User: The target is a MoaD/ThiS family protein from the TACK group.

Target sequence: MKDMKLKFLGKPRELLGKELTIDLEDRVTLREIINTLPEEVQKLITDGKKFKMIVLINGVSAESKGGLEAEVGPEDEIIIMPEVGGGYSLFTLDRKE

Starting binder: MSEEDRRETRRMLVRILSILKRAGREPNPELSRRKMKVLHMLDDAEDQGFKLDAMREVMAEAEKLEGAYEKIRAAQ

This is the structural model for those sequences.
């Protein structure tokens, strides 16, 4: 059976690795999926009302599909990546050599 | 990686993420293959520590996605 894939770029990747495969029988909300993650990771992704990171469902903005209440299911690929911020490194680029 | 290389990489990341975010607002399925290709290439580039040659390949594909996105927007 095909599973939902949850992929991470940036800081969450350092905490959880690049990908989780989640076995789903039915469609659920993004909120439900995010609630299964460690609290530290949840706080990187959302404040409970809005996304703090870019969240794409099969390349389409989760915000346009209902935000945290967007439905996801088997065979979906969800990618979570940092917003482009002014002073924050979105990704670790830093090996000075 | 030199400081100049890091600066160039950061500019490309900013540009790539901006393109993905804007194209993400367009649900048109004609873009799906290109979006996913860029996303998967960016994923691979992070595994490579964002080396410039990998990042330049992602940037080139992101520019193709941007062109396709702009064409679809212009037709609407």
């Amino acid at each position: 059976m095909k599973d939902m894939k949850l992929k991470f770029l940036g800081k969450p990747r350092e905490l959880l690795g690049k990908e989780l495969t989640i076995d789903l029988e039915d469609r659920v909300t993004l909120r439900e999926i995010i609630n299964t993650l460690p609290e530290e990771v949840q706080k990187l992704i959302t404040d409970g009302k809005k996304f703090k990171m870019i969240v794409l469902i099969n390349g389409v903005s989760a915000e346009s599909k209902g935000g945290l209440e967007a439905e996801v299911g088997p065979e979906d690929e969800i990618i979570i990546m940092p917003e482009v911020g002014g002073g924050y490194s979105l990704f670790t680029l830093d090996r000075k050599e | 990686m030199s400081e100049e290389d890091r600066r160039e990489t950061r500019r490309m990341l900013v540009r790539i993420l901006s393109i993905l975010k804007r194209a993400g607002r367009e649900p048109n399925p004609e873009l799906s293959r290109r979006k996913m290709k860029v996303l998967h290439m960016l994923d691979d580039a992070e595994d490579q520590g964002f080396k410039l040659d990998a990042m330049r390949e992602v940037m080139a594909e992101a520019e193709k996605l941007e062109g396709a996105y702009e064409k679809i927007r212009a037709a609407q």

Expert: Every structure and binding outcome here is a computer prediction, not a measurement.

User: The first trial swaps I19R and R25L into the binder. Ile19 has no steady target contact, and Arg25 grazes the target's Ser61. Is this a stronger or a weaker candidate?

Expert: Much weaker, the predictions suggest. Neither new residue engages the target, and the binder's His40 loses its hydrogen bond and packing with target Glu77. The contacts at the swapped sites don't explain the drop. The starting design remains the template for further swaps.

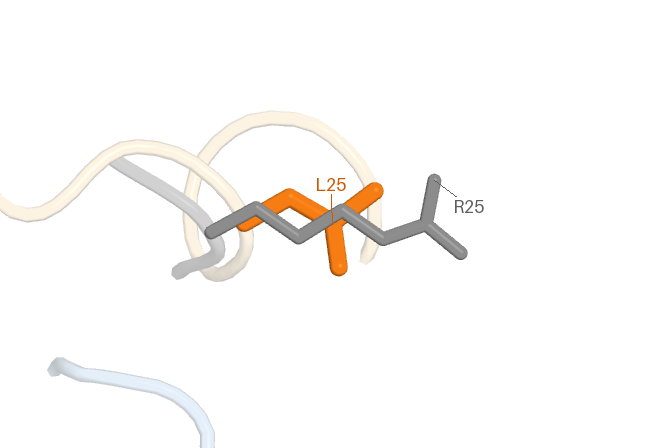
R25L is shown with the old side chain gray and the new one orange; target residues, blue in close-ups, are too distant to appear. The close-ups each come from a single predicted structure, whose polar contacts are dashed; the text goes by what most predictions agree on, which may be fewer bonds.

User: Would L42F with E46K be a step backward? Both original residues touch target Leu9. Glu46 also meets the target's Phe91, hydrogen-bonds to its Gly10 backbone and salt-bridges its Arg13.

Expert: Yes, predicted binding worsens sharply. No reliable pose emerges, so the new contacts are unknown. Lysine may repel target Arg13, and phenylalanine may crowd target Leu9.

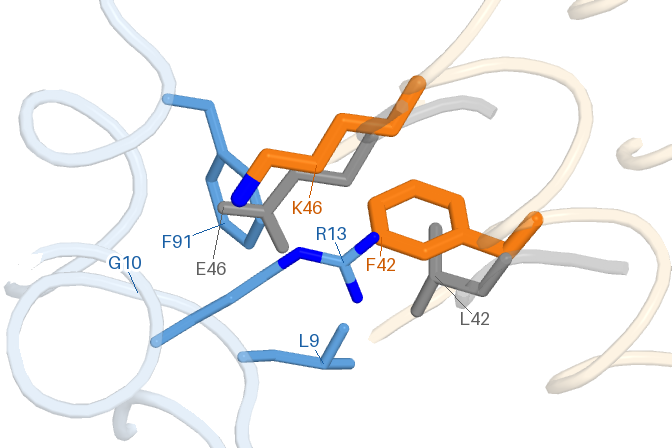
E46K and L42F are shown with target Leu9, Gly10, Arg13 and Phe91.

User: Next come G24S and K35V. Gly24 shares a backbone hydrogen bond with target Ser61, and Lys35 rests against target Gly59. True or false: this variant would outperform the template.

Expert: True, it is predicted to, and it becomes the template. Ser24 keeps the backbone bond and adds packing against target Leu56 and Val60. Val35 still meets target Gly59, and binder Met36 now reaches target Gly59 and Ile79. A snugger fit probably helps, though neither swap can be credited alone.

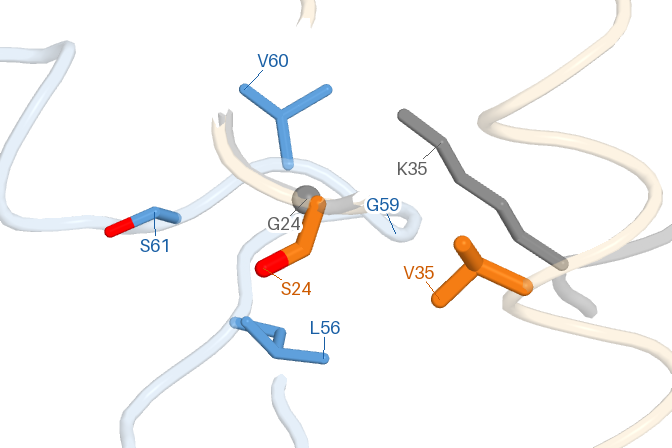
G24S and K35V are shown with target Leu56, Gly59, Val60 and Ser61.

User: Do L20M and L42I undermine what the template does well? Leu20 sits against target Met81, and Leu42 against target Leu9.

Expert: Yes, severely, in the predictions. Met20 still reaches target Met81, but Ile42 only brushes target Leu9, and binder Leu39 loses contact with Met81. Both swaps stay hydrophobic, which suggests that shape matters here.

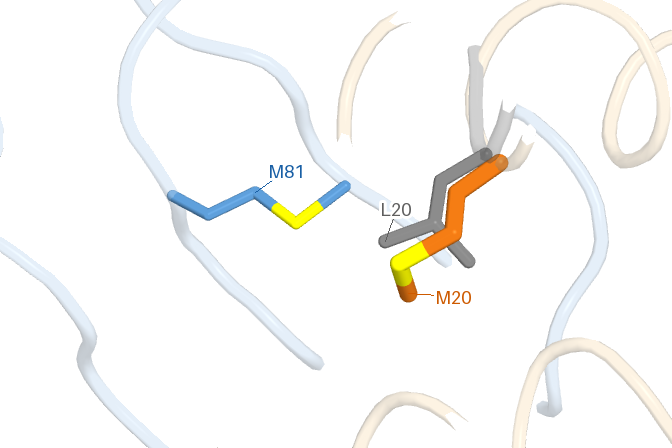
L20M is shown beside target Met81.

User: Any binding benefit from S24D with F50I? Ser24 contacts target Leu56, Val60 and Ser61, while Phe50, in a binder loop, lies against target Phe91 and Leu93.

Expert: None. The pair is a large predicted liability. On the target, Asp24 touches only Ser61, without the backbone bond, and Ile50 keeps only Phe91. A charge probably suits the nonpolar patch poorly, and isoleucine offers less surface than a ring.

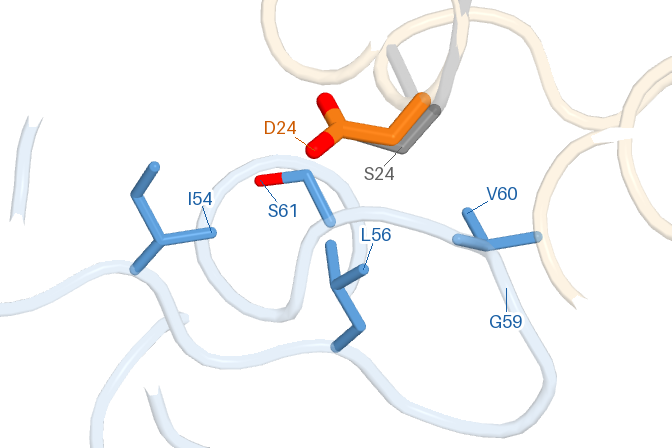
S24D is shown among target Ile54, Leu56, Gly59, Val60 and Ser61.

User: S24M replaces that same serine, and E46D shortens the glutamate that contacts target Gly10, Arg13 and Phe91. Stronger or weaker?

Expert: Far weaker, as modelled. Met24 keeps the backbone bond and lies against target Ile54, Leu56 and Ser61. Asp46 retains the salt bridge and bonds to target Thr92, but loses Gly10 and Phe91. Shorter reach at 46 or extra bulk at 24 could be responsible.

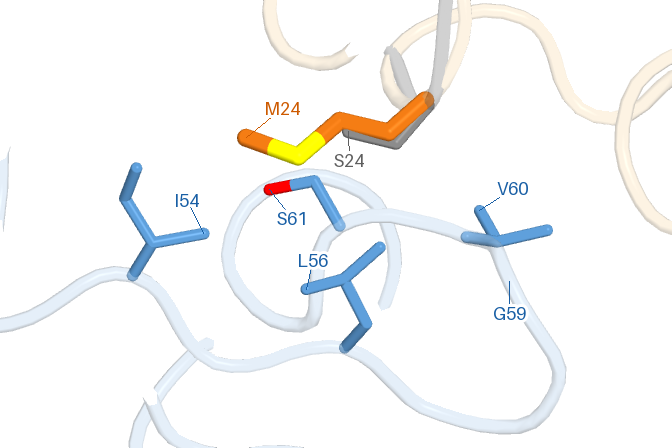
S24M is shown among target Ile54, Leu56, Gly59, Val60 and Ser61.

User: In the binder's second helix, Val35 touches target Gly59 and Leu42 touches target Leu9. Would V35A with L42N be a step backward?

Expert: Yes, computed binding worsens. Ala35 only skims target Gly59, and Asn42 hardly reaches target Leu9 and Phe91. Binder Glu46 also loses its bond to target Gly10. Thinner hydrophobic packing is a likely cause.

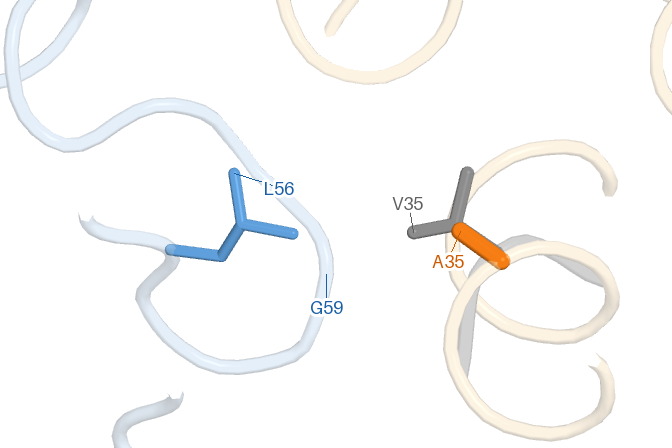
V35A is shown with target Leu56 and Gly59.

User: Now S32T and D43S. Ser32 grazes target Asn58, Gly59 and Val60. Asp43 salt-bridges target Arg13 and Lys18, and its backbone bonds to Arg13. True or false: this variant would beat the template.

Expert: True, by prediction, and both swaps carry forward. Thr32 settles against target Gly59. Ser43 gives up the salt bridges but keeps the backbone bond and adds a hydrogen bond to target Arg13. A small neutral group may suffice there, while threonine's methyl may improve packing; the trial doesn't separate their effects.

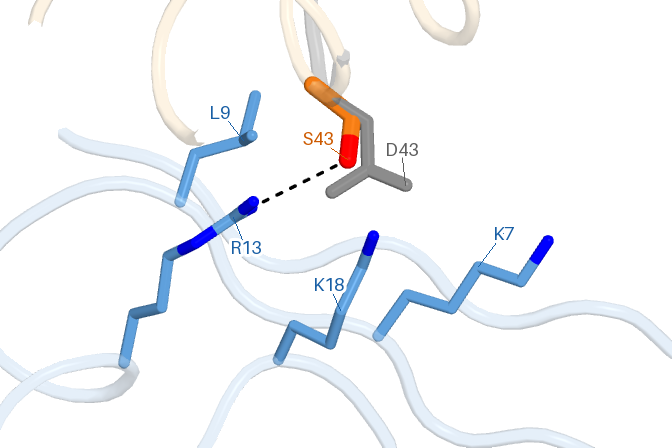
D43S is shown with target Lys7, Leu9, Arg13 and Lys18.

User: Do L20W and D47E undermine the new template? Leu20 touches target Met81, and Asp47 pairs with target Arg13 and Lys18.

Expert: Yes, predicted binding falls steeply. Trp20 still touches target Met81 and Glu47 keeps the salt bridges, so the contacts explain little. Tryptophan may be too bulky for this spot on the first helix.

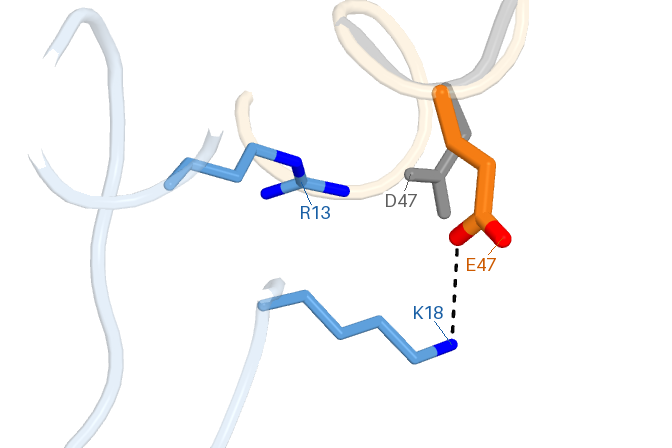
D47E is shown with target Arg13 and Lys18.

User: Any benefit from R10I with L42I? Arg10 leans on target Leu93, and Leu42 on target Leu9.

Expert: None; the pair is a predicted liability. Both contacts survive and Ile10 adds target Tyr88, but binder Glu46 slips off target Leu9. Both trials containing L42I fare poorly, hinting that isoleucine's branch near the backbone fits this helical site less well.

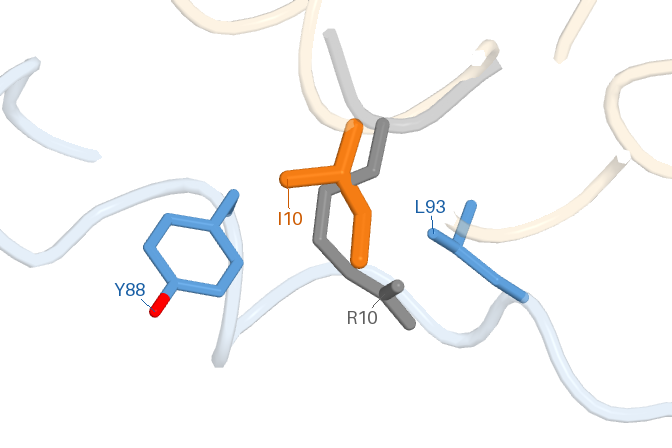
R10I is shown with target Tyr88 and Leu93.

User: R10H and F50I replace residues that both touch target Leu93 in this template. Is that a stronger or a weaker candidate?

Expert: Weaker, it seems from the predictions. His10 shifts to target Tyr88, while Ile50 touches target Phe91 and Leu93. The contacts offer no clear cause, though losing the aromatic ring at 50 may matter.

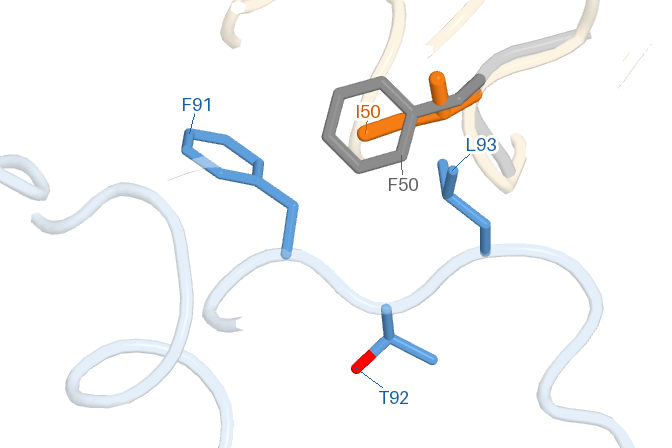
F50I is shown with target Phe91, Thr92 and Leu93.

User: Would M1N with F50V be a step backward? Met1 rests on target Asp94, and Phe50 on target Leu93.

Expert: Yes, binding is expected to worsen. Asn1 makes no lasting contact, although Val50 keeps target Leu93 and binder Arg10 gains a salt bridge to target Asp94. Valine plausibly covers the hydrophobic surface less fully than phenylalanine.

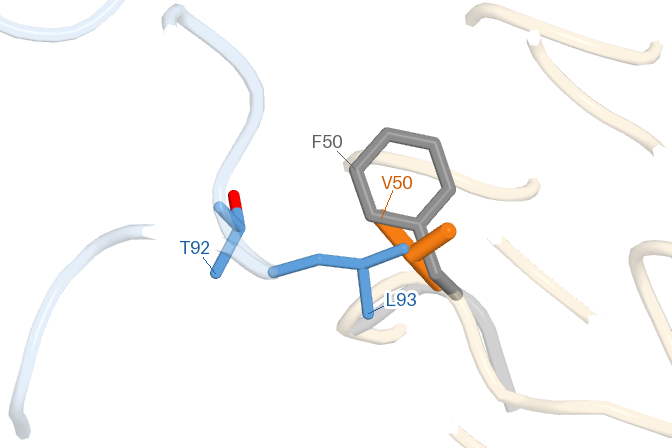
F50V is shown with target Thr92 and Leu93.

User: Take R10E and L20K, where Arg10 meets target Leu93 and Leu20 meets target Met81. True or false: this would outperform the template.

Expert: False, it is predicted to underperform by a wide margin. Glu10 keeps its contact, but Lys20 leaves target Met81 and only grazes Ile54 and Leu56, which lose their packing with binder Lys21 and Ser24, respectively. Putting a charge against this hydrophobic patch is probably costly.

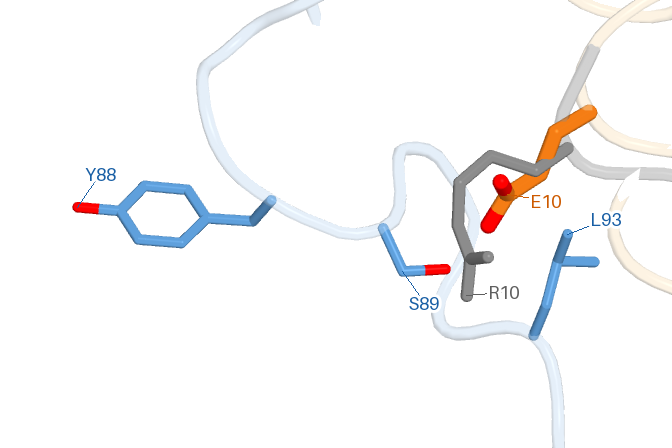
R10E is shown with target Tyr88, Ser89 and Leu93.

User: Do M1N and R6K undermine the template? Met1 touches target Asp94, and Arg6 forms a salt bridge with it.

Expert: No, the variant keeps pace in the predictions, and the template stays unchanged. Asn1 disengages, and Lys6 touches target Asp94 without the bridge. These contacts look dispensable, which points toward F50V as the trouble in the earlier M1N pairing.

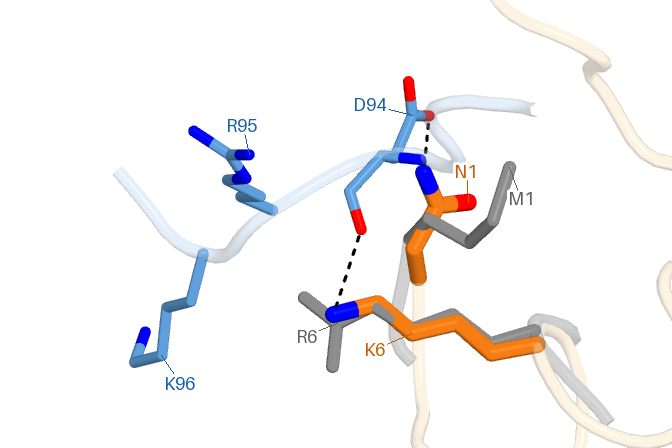
R6K and M1N are shown with target Asp94, Arg95 and Lys96.

User: Any benefit from R10Q with T32A? Arg10 contacts target Leu93, and Thr32 contacts target Gly59.

Expert: No predicted benefit and no harm, so the template stands. Gln10 only brushes target Tyr88, Leu90 and Leu93, while Ala32 keeps target Gly59. Binder Leu13 and Glu46 pick up target Tyr88. Neither original side chain appears essential.

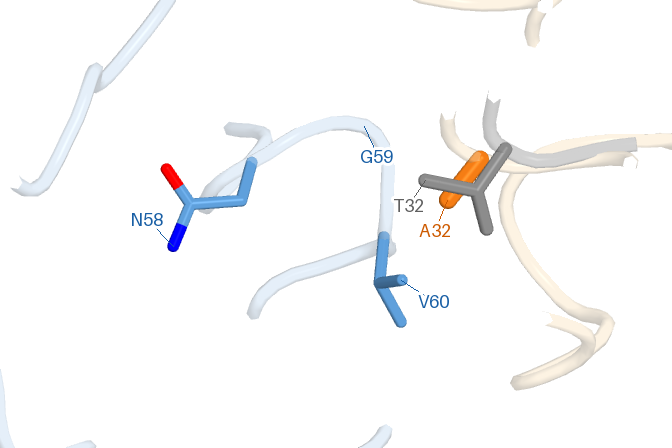
T32A is shown with target Asn58, Gly59 and Val60.

User: What about V14Y with F50D? Val14 skims target Val84, and Phe50 lies on target Leu93. Stronger or weaker?

Expert: Weaker, as computed. Tyr14 merely grazes target Val84 and Gly85, and Asp50 has no steady partner. Binder Glu46 also loses target Leu9 and Gly10. Aspartate is probably a poor substitute for a ring beside a leucine.

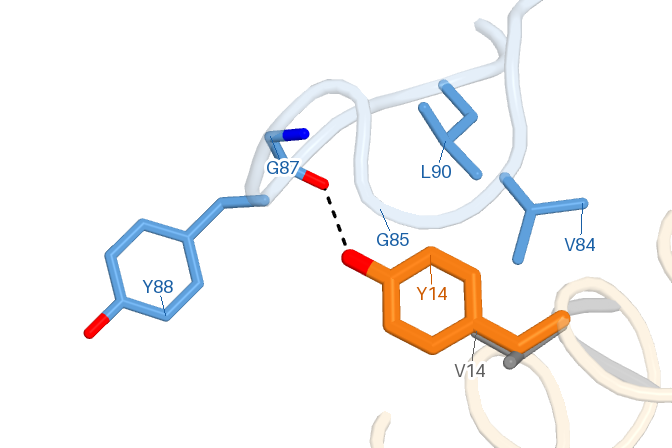
V14Y is shown with target Val84, Gly85, Gly87, Tyr88 and Leu90.

User: Would T32A with L39A be a step backward? Thr32 touches target Gly59, and Leu39 nestles against target Leu56, Ile79 and Met81.

Expert: No, it is a predicted step forward, and both swaps are kept. Ala32 holds its contact, while Ala39 only skims target Leu9, Ile79 and Met81. Binder Leu17 gains target Ile54, binder Ser24 trades packing with target Leu56 for Ser61, and binder Arg25 makes a backbone hydrogen bond to target Ser64. Less bulk at 39 may let the first helix settle differently. The earlier tie involving T32A hints that L39A matters more, but it is never tried alone.

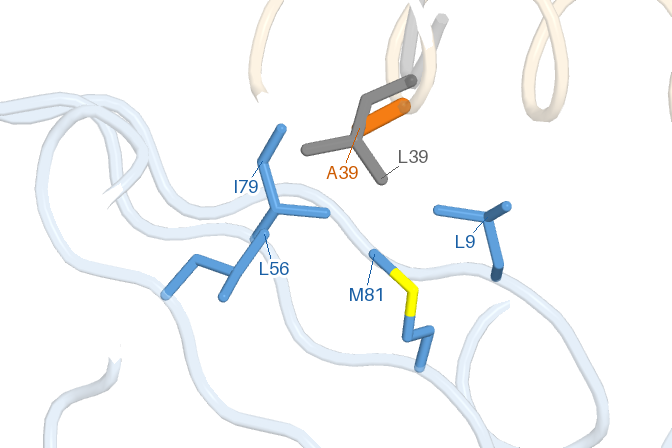
L39A is shown with target Leu9, Leu56, Ile79 and Met81.

User: Which design comes out best overall?

Expert: The one carrying G24S, S32A, K35V, L39A and D43S. It is predicted to bind far better than the start, with a confidently modelled interface.

Final sequence: MSEEDRRETRRMLVRILSILKRASREPNPELARRVMKVAHMLSDAEDQGFKLDAMREVMAEAEKLEGAYEKIRAAQ

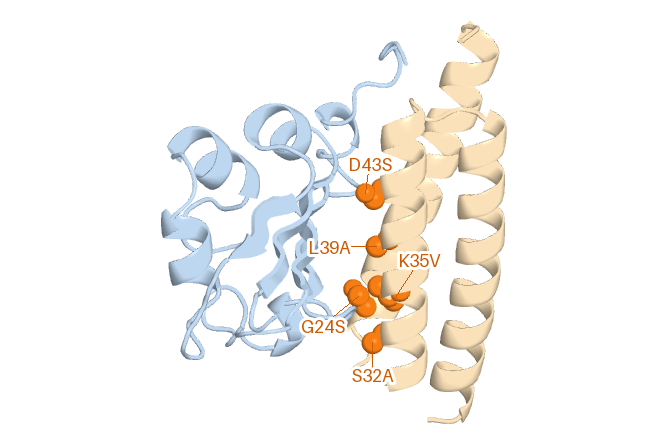
The final complex is shown with the target pale blue, the binder pale orange and side chains that differ from the start as orange spheres.

User: What does this target want from a binder?

Expert: The predictions favor a hydrophobic centre with polar partners around it. The binder's Leu17 and Leu20 cover target Met81, its Met36 meets target Ile79, and its Leu42 meets target Leu9. Binder Leu13 and Phe50 lie against target Phe91, with Phe50 also covering target Leu93.

Among the polar groups, binder Glu46 and Asp47 supply negative charge for target Arg13, with Asp47 also reaching target Lys18, while a neutral serine serves at binder position 43. Binder Lys21 pairs with target Glu83, and binder His40 bonds to target Glu77. Compact side chains are favored at binder positions 24, 32, 35 and 39, with Ser24 preserving the backbone bond to target Ser61.

Because swaps come in pairs, individual blame is uncertain. Still, the predictions disfavor designs that put a charge at binder position 20 or 24, replace Leu20 or Leu42 even with other hydrophobic residues, shorten Glu46 or reverse its charge, or give up the ring of Phe50.